Fitting a minibinder to a Catenovulum nucleotidyltransferase domain protein

Let's begin with the surface our binder covers. It is mostly helical, a long stretch of isoleucines, leucines and methionines interspersed with polar and charged side chains, with a phenylalanine at one end. It belongs to a polymerase beta nucleotidyltransferase domain-containing protein from Catenovulum.

Here is the target sequence: MIIERLKEILNQQPELEIAILYGSAVNGKMRPDSDVDIAVLFNQPLNTSQKLTLASQLEKQLNRSIDLTDLSNLNGTILKQVLSKGVVLIENDKDAKEKLISKMIYNQADMMPYVIRTLKERQKRFLHG

And here is our starting minibinder, 63 residues long: SMAETFERQFREIQALFAELLRLAEPGSPEWRSIVADRTETYRQAADWRDNIELYEYLQRQKQ

Computed backbone of the complex, before any changes:
């Protein structure tokens, strides 16, 4: 079964915190030739080479096209869909999801006052000039 | 709450964009710039709202 094989390969990955299966595979609509959508979170974001290496390994061992995504690069609606509707294959750090989203919340809380200040400065330009 | 603070700030942003568009000459380069910035800001705000909802969802799952 592809899920069991995915878990076997992914359990060999050092520093992996989360692996989630999502997309058509979760909805029971996966065809033999469709991509397998997998989201992963390591203790540090993957660079391009690391993503390609892992995706290539999975494709070779599963004989399937793999769409590999780094959870740390997702945001908003897509991240919400993966975390709320995806099937968790591996969870080596049970706090990892909360840590990820807390960082995003912190960053956006810093950004909101900056946006407001910028717009107020643009408004002042109209009123003074 | 986080959601209440976000919505208050977003309403302020919406009001500021509305005022800027009223002050700028319709169709001018500045007016078009404000419209573009508003579009991007609203897209970003939708993502930020979803992050808050996801955080609250995850907190409920821990209970």

The binder's first helix runs along the target from Ile105 to Phe126. Its second comes back from Phe126 toward the target's Gly76, Lys80 and Glu98. Every residue I mention numbered 75 or higher is the target's, and the lower numbers are the binder's. All the structures and binding effects here are computed predictions, not measurements. Each mutant is made from, and compared with, the best design so far, which I'll call the incumbent.

We start with Leu58→Tyr, whose predicted affinity stays about level with the incumbent's. Either side chain rests against the target's Lys97 and Ile101, so the ring finds no new partner. Elsewhere, binder Asp50 loses its hydrogen bond to the Thr77 backbone. We keep the starting design.

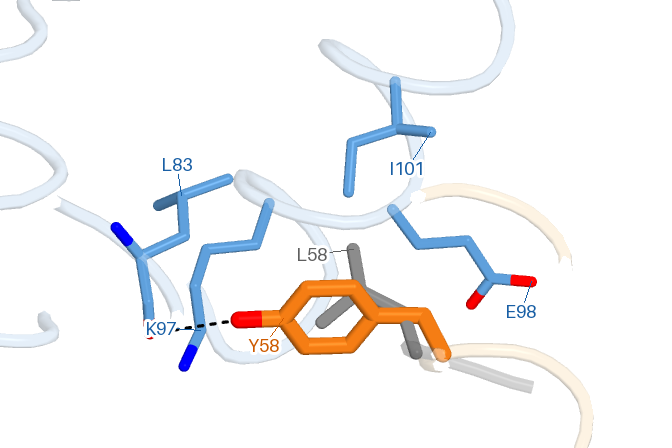
Leu58→Tyr, with the old side chain in gray, the new one in orange, and target Leu83, Lys97, Glu98 and Ile101 in blue. The close-ups each come from a single predicted structure, whose polar contacts are dashed; some don't hold up in repeat predictions, and the text doesn't count them.

When Ser33→His is introduced, modelled binding holds steady. Serine only grazes the target's Arg122 from the second helix, and histidine does no more. Binder Leu23 picks up a contact with Leu127, but the incumbent stands.

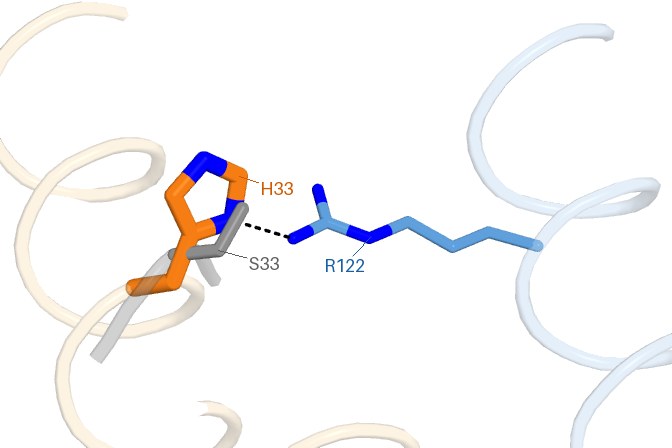
Ser33→His beside target Arg122.

The next mutation is Glu30→Asp, and the computed verdict is neutral. The shorter acid still reaches the target's Phe126, which suggests that glutamate's extra length is dispensable. We leave this mutation behind.

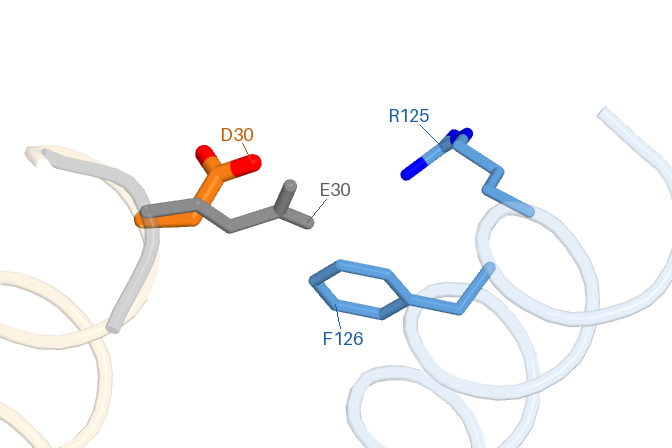
Glu30→Asp with target Arg125 and Phe126.

Asp47→Val is evaluated for binding, and the prediction is no real change. Aspartate lies against the target's Gly76, while valine touches both Gly76 and the loop residue Asn75. Trading the charge for that small nonpolar contact brings no evident benefit, so Asp47 stays.

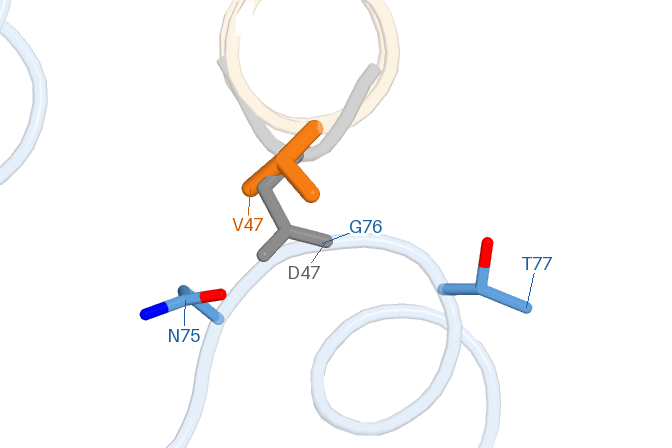
Asp47→Val with target Asn75, Gly76 and Thr77.

The Trp48→Leu mutant's predicted affinity rises above the incumbent's. Tryptophan, midway along the second helix, contacts the target's Gln108, Met111 and Met112, with a backbone hydrogen bond to Gln108. Leucine gives up that bond and Met111, settling against Ile105, Gln108 and Met112.

Around it, binder Phe10 now meets Met112, Thr41 meets Val115 and Gln44 meets Met111, although Asp47 and Asp50 lose touch with Gly76. My inference is that the smaller hydrophobic side chain lets both helices sit closer to this nonpolar stretch. This mutant becomes the incumbent.

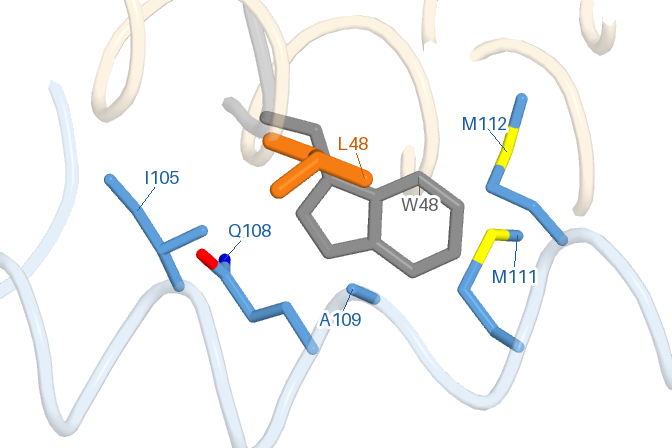
Trp48→Leu among target Ile105, Gln108, Ala109, Met111 and Met112.

With Gln44→Arg introduced, binding is expected to stay much the same. Both side chains lean on the target's Met111, which offers a positive charge nothing to pair with. The salt bridge from binder Glu53 to Lys80 also disappears. We retain glutamine.

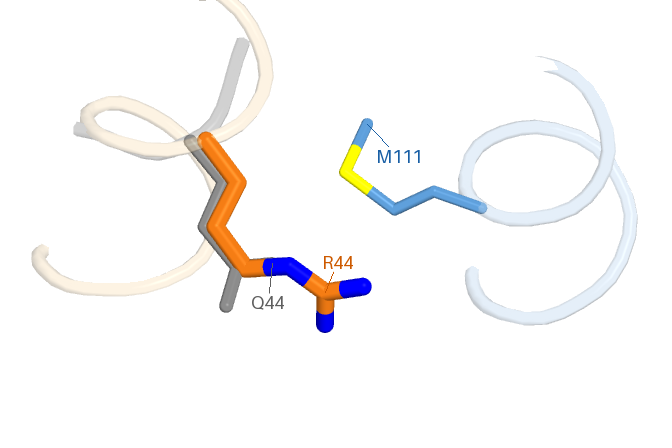
Gln44→Arg beside target Met111.

For Glu19→Gln, on the first helix, the predicted verdict is neutral. In the incumbent, glutamate hardly reaches the target's Gln123, whereas the amide lies against it and forms a hydrogen bond. Perhaps that bond merely replaces one with water. The mutation is not carried forward.

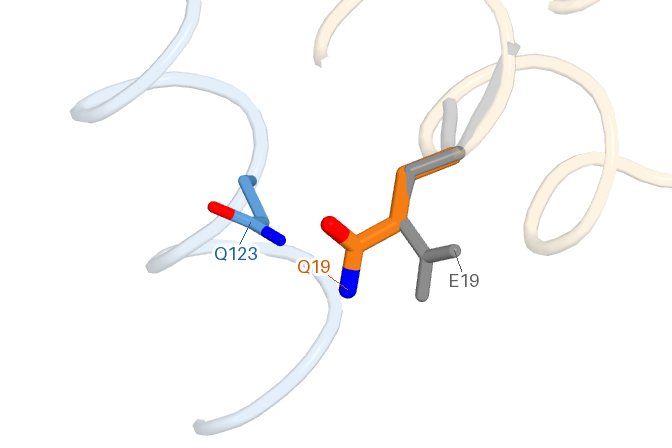
Glu19→Gln beside target Gln123.

We assess Phe17→Tyr, and the computed call is a tie. Both rings rest on the target's Leu119, and the added hydroxyl gains no hydrogen bond across the interface. Phenylalanine remains.

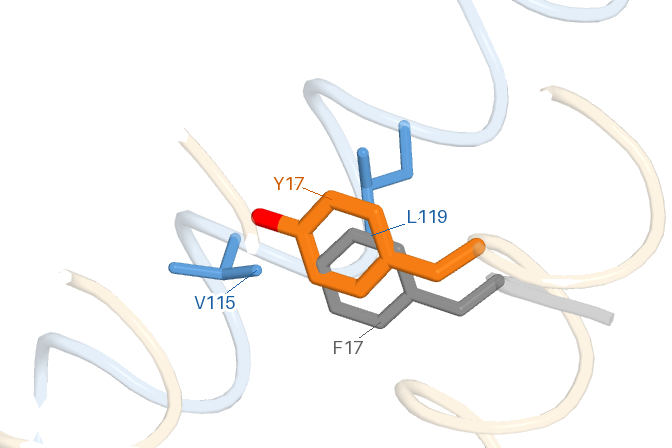
Phe17→Tyr with target Val115 and Leu119.

The Asn51→Leu mutant's affinity is predicted to exceed the incumbent's. At this point asparagine, a helical turn from Leu48, touches the target's Ile105 and hydrogen-bonds to Gln108. Leucine forfeits the bond but spans Gly76, Ile101, Met104 and Ile105. Those surroundings are largely nonpolar, so burying a hydrocarbon there plausibly pays better than burying an amide.

Nearby, binder Asp47 gains contact with Asn75 and a hydrogen bond to Thr77, and Leu48 reaches Ala109, while Tyr57 leaves Ser84. Our incumbent now carries Leu48 and Leu51.

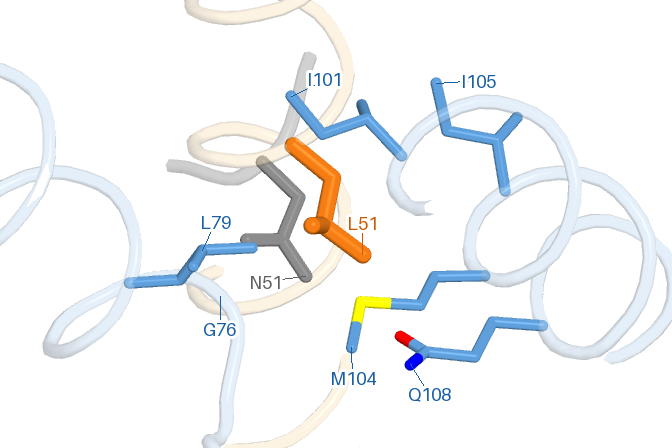
Asn51→Leu among target Gly76, Leu79, Ile101, Met104, Ile105 and Gln108.

When Ser33→Asp goes in, predicted binding is essentially unchanged. Serine by now hydrogen-bonds to the target's Arg122, and aspartate turns that into a salt bridge. The attraction may be offset by the cost of stripping water from the charges. Serine stays.

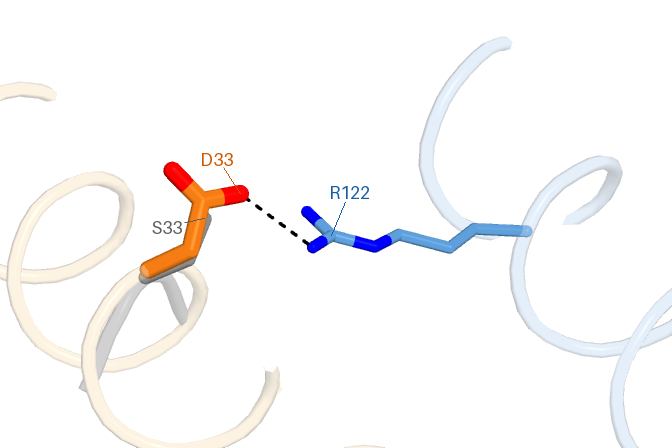
Ser33→Asp beside target Arg122.

Now a pair, Gln59→Thr and Lys62→Arg, and the modelled verdict is neutral. Near the binder's C-terminus, threonine replaces a hydrogen bond to the target's Glu98 with simple contact. Arginine preserves lysine's salt bridges to Asp95 and Glu98 and adds a hydrogen bond to the Lys94 backbone. The effects could cancel, or both could be small. Neither mutation is kept.

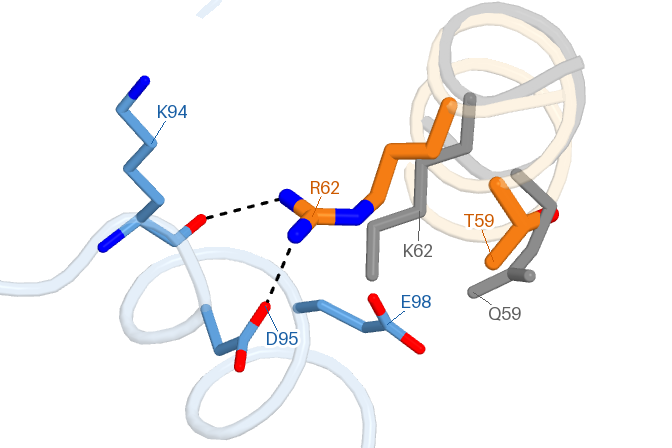
Gln59→Thr and Lys62→Arg with target Lys94, Asp95 and Glu98.

Leu16→Met is put to the test, and the prediction favors neither version. From the first helix, both side chains contact the target's Ile116, Leu119 and Lys120. They appear to do the same hydrophobic job, and we keep leucine.

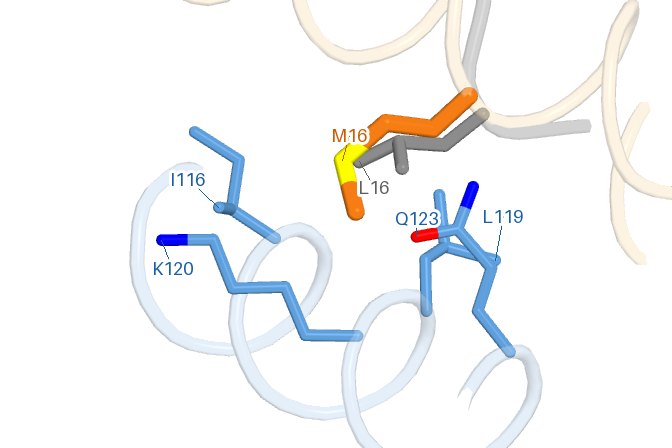
Leu16→Met with target Ile116, Leu119, Lys120 and Gln123.

The mutant combining Gln44→Met and Leu51→Asn sinks below the incumbent in predicted affinity. Methionine touches the target's Met111, as glutamine does. Asparagine recovers its hydrogen bond to Gln108 but loses Gly76, Ile101 and Met104, and binder Asp47 lets go of Asn75 and Thr77. Having seen position 51 changed alone, we can reasonably suspect the lost leucine, though methionine's own effect is unresolved. The incumbent stands.

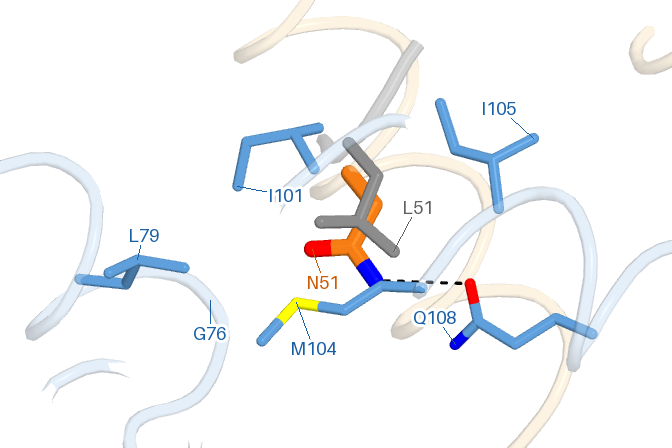
Leu51→Asn among target Gly76, Leu79, Ile101, Met104, Ile105 and Gln108.

When Asp50→Ser and Leu58→Tyr are introduced together, modelled binding improves. Aspartate has a hydrogen bond to the target's Thr77 and a salt bridge to Lys80. Serine surrenders both and simply sits against Gly76 and Lys80. At position 58, tyrosine keeps Lys97 and exchanges Glu98 for Ile101, which binder Leu51 no longer touches.

A small neutral residue may be easier to bury than aspartate, and the ring may cover Ile101 usefully, but this mutant cannot divide the credit. Both mutations enter the incumbent.

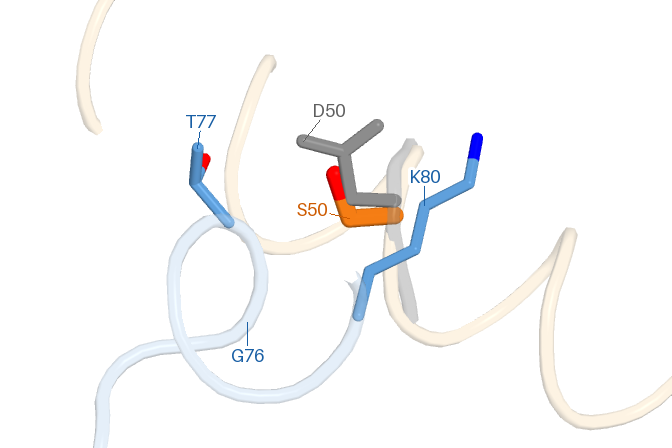
Asp50→Ser with target Gly76, Thr77 and Lys80.

Next come Arg8→Ser and Tyr58→Leu, with a computed verdict of neutral. Position 8 has no stable contact with the target in either form. Leucine at 58 keeps Lys97 and shifts from Ile101 back to Glu98. Together with the earlier tie for Leu58→Tyr, this suggests that Ser50 matters more than Tyr58, although Asp50→Ser has not been tried alone. We retain Arg8 and Tyr58.

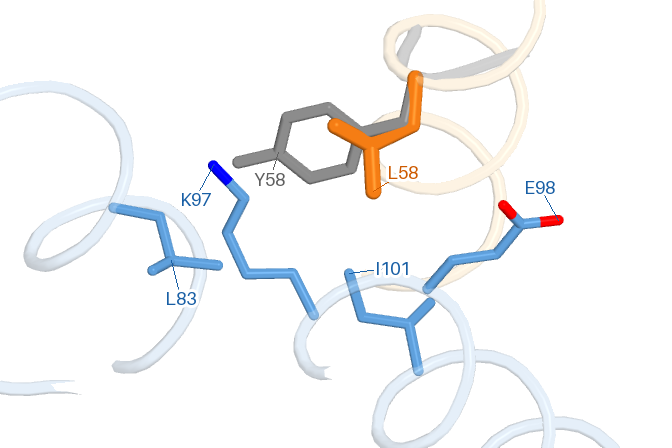
Tyr58→Leu with target Leu83, Lys97, Glu98 and Ile101.

Glu12→Ala is evaluated, and its predicted effect on binding is neutral. Glutamate lies along the target's Ile116 and forms a salt bridge with Lys120, while alanine only brushes Ile116. That ion pair apparently contributes little, but removing it gains nothing, so Glu12 remains.

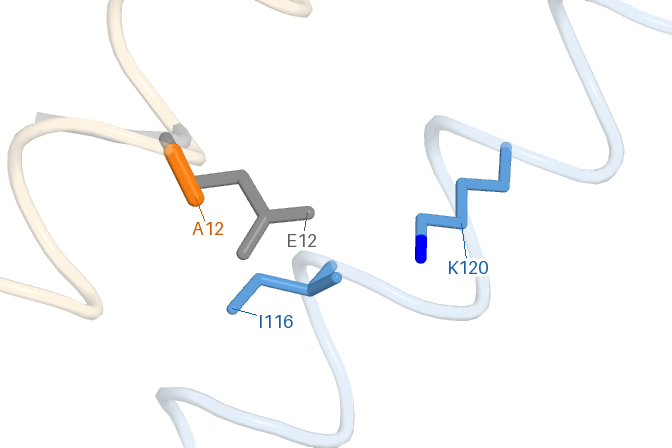
Glu12→Ala with target Ile116 and Lys120.

The Phe17→Met mutant's expected affinity roughly matches the incumbent's. Methionine takes over the ring's contact with the target's Leu119, so an aromatic side chain seems optional here. The incumbent is unchanged.

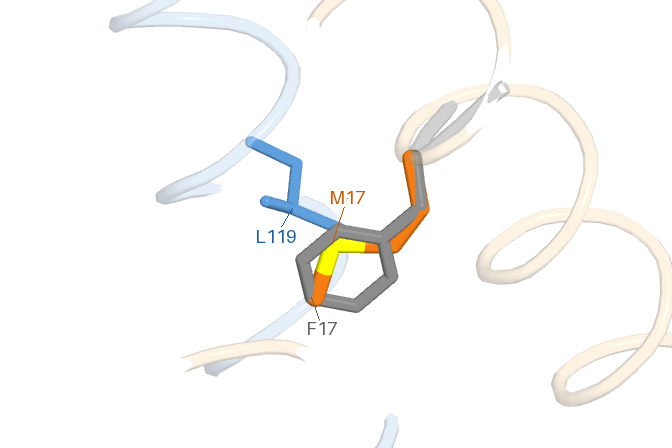
Phe17→Met beside target Leu119.

When Ser33→Asp is introduced into this newer incumbent, computed binding holds steady. Once again, a hydrogen bond to the target's Arg122 becomes a salt bridge. Binder Leu51 regains Ile101, while Leu23 loses Leu127. We keep serine.

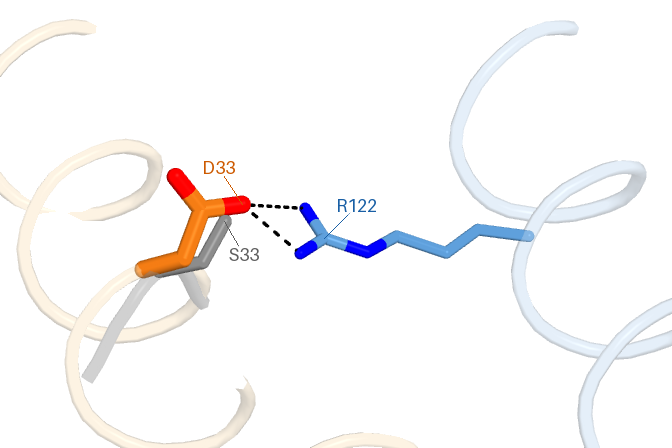
Ser33→Asp with target Arg122.

The best design overall therefore carries Trp48→Leu, Asp50→Ser, Asn51→Leu and Leu58→Tyr. It is predicted to bind far better than the starting design, and its interface is modelled with confidence.

Here is its sequence: SMAETFERQFREIQALFAELLRLAEPGSPEWRSIVADRTETYRQAADLRSLIELYEYYQRQKQ

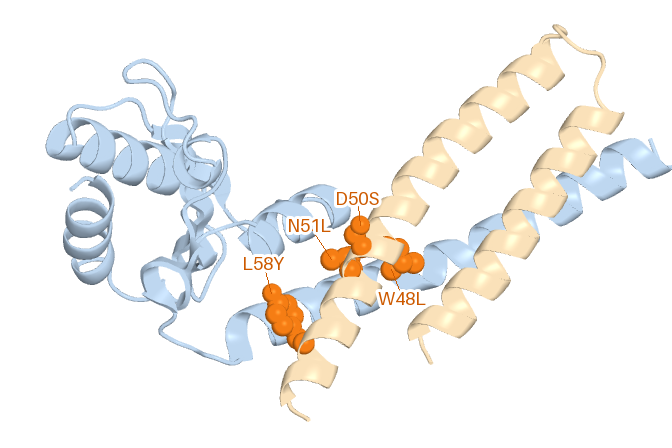
The whole final complex, with the target in pale blue, the binder in pale orange, and side chains that differ from the start as orange spheres.

So what does this target want from a binder? Most clearly, the predictions favor medium-sized aliphatic side chains on the second helix: leucine at 48, facing the target's Ile105, Ala109 and Met112, and leucine at 51, facing Gly76, Met104 and Ile105. Less certainly, they favor a small neutral residue at 50. Position 58 accepts leucine or tyrosine.

The rest of the modelled interface is largely hydrophobic too. Binder Phe6, Phe10, Ile13, Leu16, Phe17, Leu20 and Leu23 follow the target from Met112 to Leu127, while Leu54 and Tyr55 cover the area around Ile101. Methionine is tolerated at 16 and 17, and tyrosine at 17, but the case for the others rests on contacts alone. The same caution applies to the salt bridges from binder Asp37 to Arg122 and from Glu53 to Lys80.

The predictions argue against bulky tryptophan at 48 and polar asparagine at 51, even though each comes with a hydrogen bond. They offer no clear reward for added hydrogen bonds or salt bridges at 19, 33 or 62. What they favor is a close nonpolar fit around the target's Ile105 and Met112.